User: The target is NAD(P)(+)--arginine ADP-ribosyltransferase from Adineta ricciae.

Target sequence: MRRQNLHRANNRFATNTCAEFQEANGNPIFGYEHVPVKSLENAVKGVVHIVPKVGEYVNEAMKKRRQNTHLTRDESASIYLYTMPVDFFQRLNEALRFKNPEALKPWLDFLKLFITALKKLPSCKISVIWRGIGGNFGKEFAEGSEHTWWSINSCSSNQNAARCFADFKGTLFSIHAINGKDISMYSANPQEQEIILMPGTRLRVKSSWPSDLSTIVLEEW

Starting nanobody, numbered sequentially: QVQLQESGGGLVQAGGSLRLSCAASGRTSGINGMGWFRQAPGKEREFVATVNYEFGTTVYADFVKGRFTLSRDNAKNMVYLQMNSLKPEDTAVYYCGALALLRDSSGNYIDIYWGQGTQVTVSS

Expert: Every structure and outcome here is predicted, and none rests on binding measurements.

User: Binder Ile110, in CDR3, rests against target Trp130 and Val217. What does p.Ile110Pro do?

Expert: It is predicted to impair binding, so the starting sequence remains the working design. Proline keeps target Trp130 but trades Val217 for Val128. The binder shifts, and its Asn108 loses contact with target Gln159. The short, rigid ring probably fits this hydrophobic patch less well.

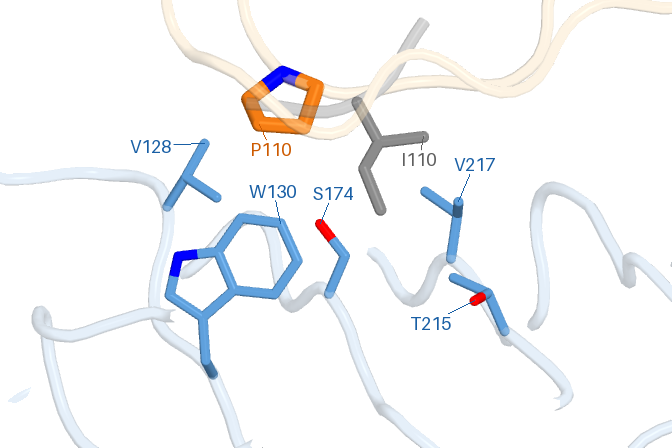
The p.Ile110Pro change, old side chain gray and new orange, with target residues including Val128, Trp130 and Val217 in blue. Here and below, any dashes link polar atoms that lie close in one sampled model; a bond that most other predictions lack is treated as absent in the text.

User: In CDR2, binder Thr57 hydrogen-bonds to target Asp212. How does p.Thr57Ser fare?

Expert: The calculation favors it, and it enters the working design. Serine makes the same hydrogen bond, while binder Asn108 loses its bond to target Gln159. These contacts do not explain the gain.

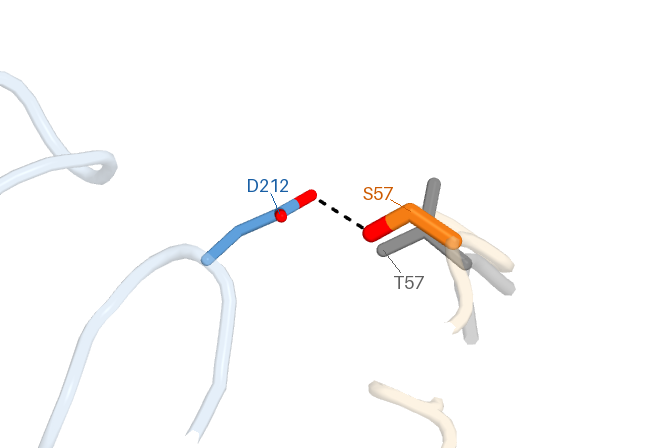
The p.Thr57Ser change beside target Asp212.

User: Binder Glu54, also in CDR2, forms a salt bridge with target Arg163. What about p.Glu54Tyr?

Expert: This design is strongly disfavored by the calculation, and Glu54 stays. Tyrosine only grazes the arginine, which sits in a helix. Losing the charge pair likely costs much more than a new contact between binder Ile112 and target Ser207 returns.

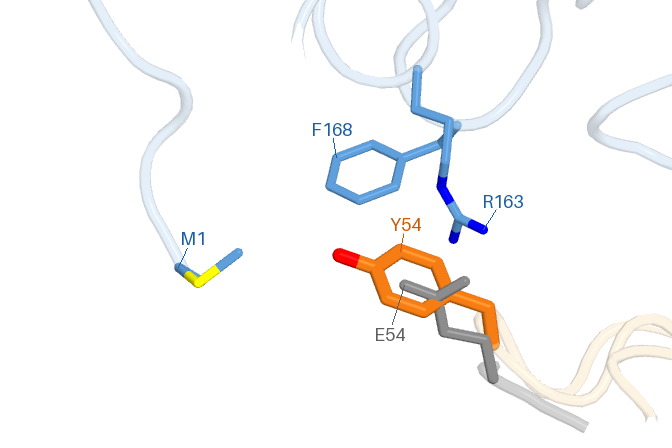
The p.Glu54Tyr change with target Met1, Arg163 and Phe168.

User: And p.Gly35Phe, in CDR1, where the binder's glycine hardly reaches target Trp209?

Expert: It is predicted to impair binding severely, so glycine is kept. The variant cannot be placed reliably on the target, leaving its contacts unknown. Possibly there is no room for a bulky ring beside the tryptophan.

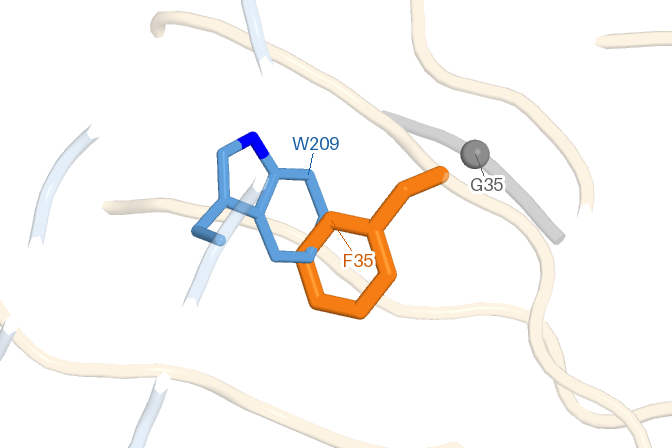
The p.Gly35Phe variant laid onto the earlier design's pose, with target Trp209.

User: Binder Ser57 now supplies a hydrogen bond to target Asp212. What happens with p.Ser57Asn?

Expert: The calculation disfavors it, and serine remains. Asparagine makes little contact with the aspartate, although binder Asn108 regains its bond to target Gln159 and binder Ile112 meets target Ser207. The amide may be poorly positioned to engage Asp212.

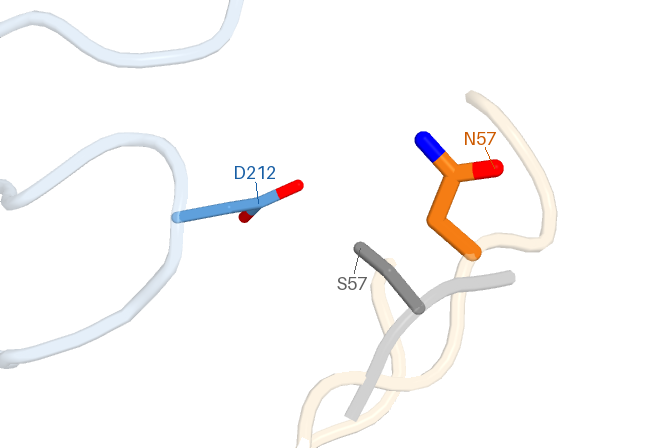
The p.Ser57Asn change next to target Asp212.

User: Binder Phe55, in CDR2, lies against target Phe168. What follows from p.Phe55Ser?

Expert: Binding is predicted to improve, making this the working design. Serine gives up the aromatic contact and hydrogen-bonds to target Asp212, while binder Asn52 and Ser57 settle against that same residue. A small hydrogen-bond donor seems to let CDR2 gather around the carboxylate.

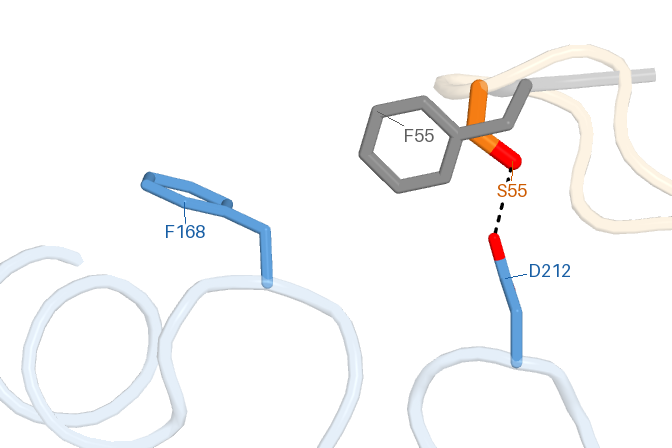
The p.Phe55Ser change with target Phe168 and Asp212.

User: In CDR1, binder Asn32 just brushes target Arg163. How does p.Asn32Ser compare?

Expert: Predicted binding is essentially unchanged, so the working design keeps Asn32. Serine has no persistent contact with the target, suggesting that neither residue contributes much here.

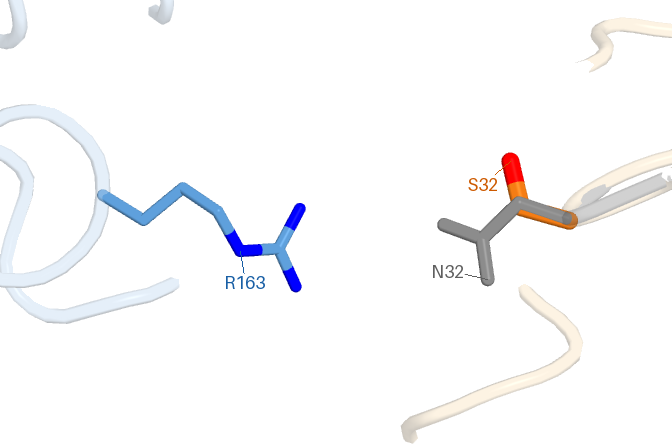
The p.Asn32Ser change with target Arg163.

User: Binder Leu101, in CDR3, makes only glancing contact with target Gln159 and Arg163. What does p.Leu101Arg bring?

Expert: The calculation has no clear preference, and leucine stays. The new arginine lies against Gln159 and hydrogen-bonds to it, but also brings positive charge close to Arg163. Bonding and repulsion may roughly cancel.

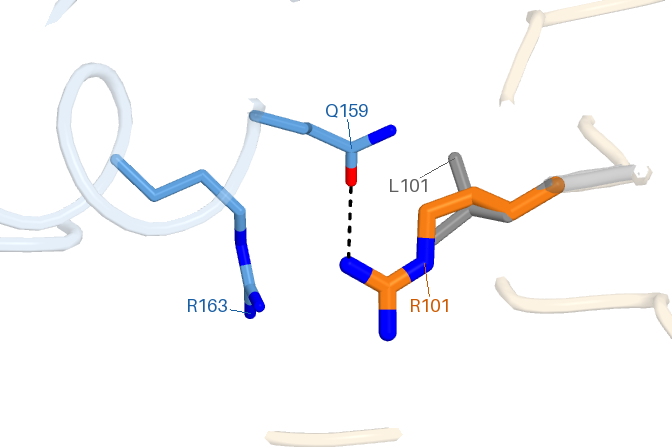
The p.Leu101Arg change beside target Gln159 and Arg163.

User: Binder Thr50, in CDR2, touches target Trp209 and hydrogen-bonds to the backbone of target Pro210. What about p.Thr50Gly?

Expert: It is heavily disfavored by the calculation, so Thr50 is retained. No dependable binding arrangement emerges. Glycine lacks both threonine's methyl group and its hydroxyl, so the change probably removes an anchor, and it may also loosen the binder's backbone.

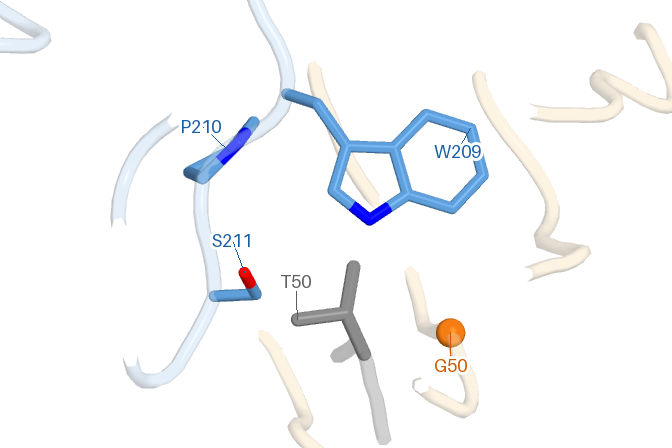
The p.Thr50Gly change with target Trp209, Pro210 and Ser211.

User: Binder Ser55 hydrogen-bonds to target Asp212. How does p.Ser55Asp turn out?

Expert: This change is predicted to impair binding greatly and is dropped. The new aspartate finds no stable partner. Binder Asn52 loses its hydrogen bond to target Asp212, and both it and binder Ser57 lose their packing there. Repulsion between the two carboxylates plausibly pushes the loop away.

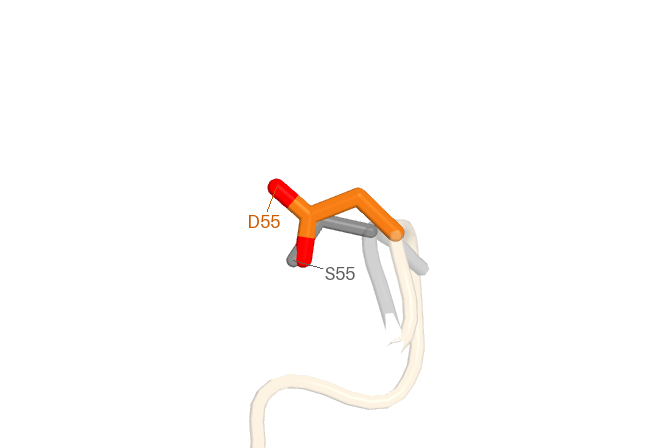
The p.Ser55Asp change, with the old binder laid onto the new pose and no target residue near enough to draw.

User: Binder Val59, in CDR2, sits against target Ser211 and Asp212. What is the effect of p.Val59Phe?

Expert: It is neither favored nor disfavored, and valine remains. Phenylalanine contacts target Pro210 and Ser211, apparently exchanging one patch of this loop for another of similar value.

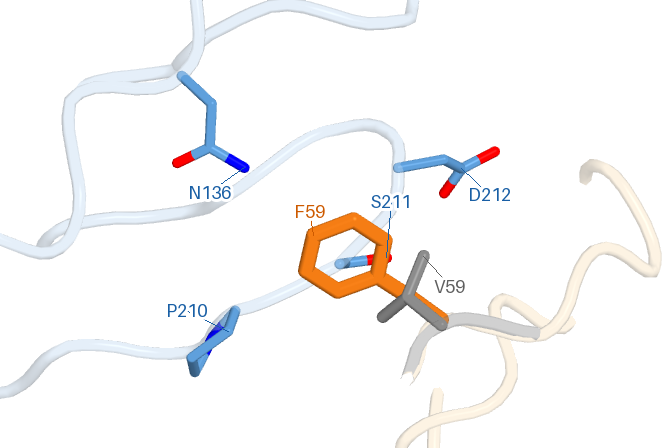
The p.Val59Phe change with target Asn136, Pro210, Ser211 and Asp212.

User: In CDR3, binder Leu99 contacts target Trp209 and Thr215. What does p.Leu99His do?

Expert: It is predicted to improve binding and joins the working design. Histidine still lies against Trp209 and now hydrogen-bonds to Thr215. Binder Leu101 also gains contact with target Gln159, and binder Ile110 with target Thr215. A flat ring bearing polar nitrogens likely suits a site that offers both an aromatic surface and a hydroxyl.

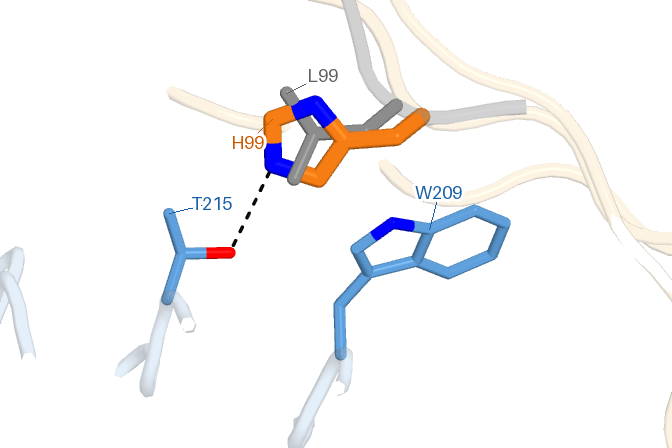
The p.Leu99His change beside target Trp209 and Thr215.

User: With binder His99 touching target Trp209 and bonded to Thr215, how does p.His99Val fare?

Expert: The calculation disfavors this design, so histidine stays. Valine reaches the tryptophan, but its side chain cannot hydrogen-bond, and binder Ile110 loses contact with target Val217. Both leucine and valine trail histidine, which suggests that the polar bond matters.

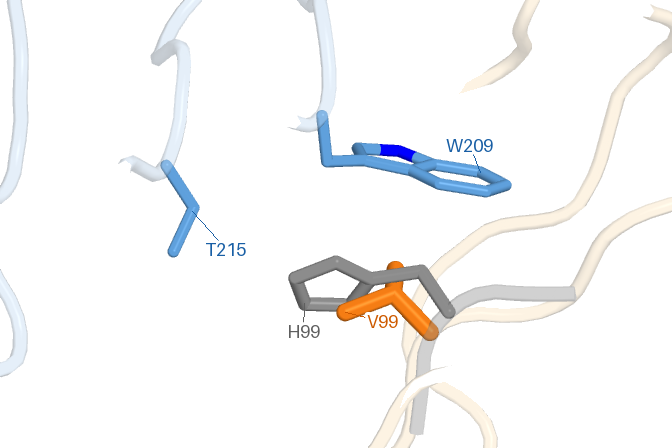
The p.His99Val change with target Trp209 and Thr215.

User: Binder Ser57 both leans on target Asp212 and hydrogen-bonds to it. What about p.Ser57Asp?

Expert: Predicted binding stays about level, and serine is kept. Aspartate remains against Asp212, but without the hydrogen bond and with like charges close together. The contacts do not explain why this is tolerated, particularly as asparagine is disfavored here in an earlier working design.

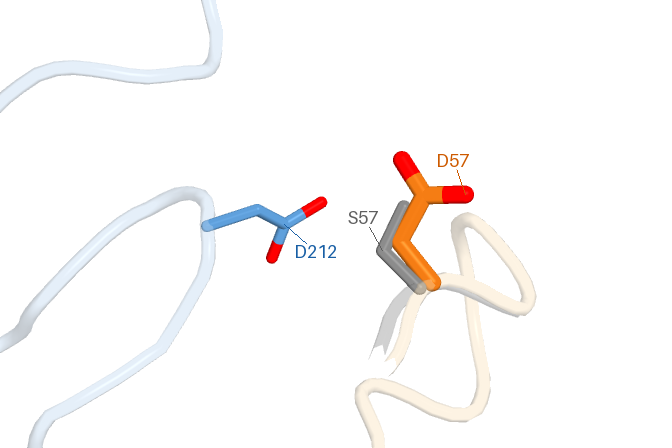
The p.Ser57Asp change next to target Asp212.

User: Which design comes out best overall?

Expert: The one combining p.Phe55Ser, p.Thr57Ser and p.Leu99His. It is predicted to bind far better than the start, and its interface is modelled with confidence.

Its sequence is: QVQLQESGGGLVQAGGSLRLSCAASGRTSGINGMGWFRQAPGKEREFVATVNYESGSTVYADFVKGRFTLSRDNAKNMVYLQMNSLKPEDTAVYYCGAHALLRDSSGNYIDIYWGQGTQVTVSS

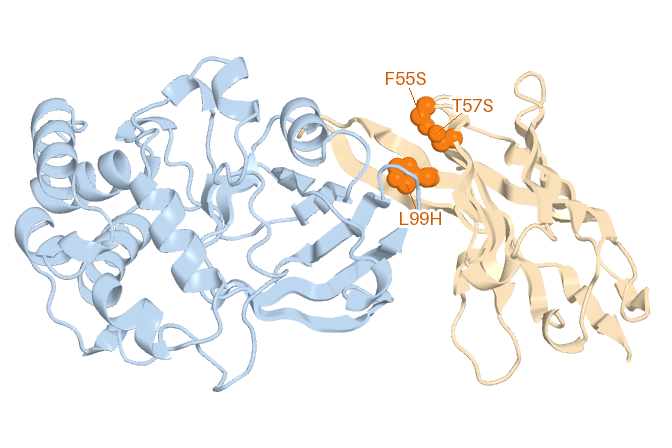
The whole final complex, target pale blue and binder pale orange, with side chains that differ from the start as orange spheres.

User: What does this target want from a binder?

Expert: The predictions favor enclosing target Trp209 and Pro210, using binder framework residues Phe37 and Phe47 together with Thr50, His99 and Ile112. The phenylalanines and Ile112 are never varied, so their roles are inferred from contacts alone. At binder positions 50 and 99, the preferred side chains combine packing with a hydrogen bond.

Around target Asp212, the predictions favor small neutral donors at binder positions 55 and 57, alongside Asn52, though 57 also accepts aspartate. They also favor acidic Glu54 facing target Arg163, and hydrophobic Ile110 covering the target's strands at Trp130, Ser174, Thr215 and Val217. The changes tried at binder positions 32, 59 and 101 make little predicted difference.

The calculation argues most strongly against a bulky ring at binder position 35, stripping the side chain from 50, losing the salt bridge at 54 and placing negative charge at 55. It also disfavors asparagine at 57, valine at 99 and proline at 110.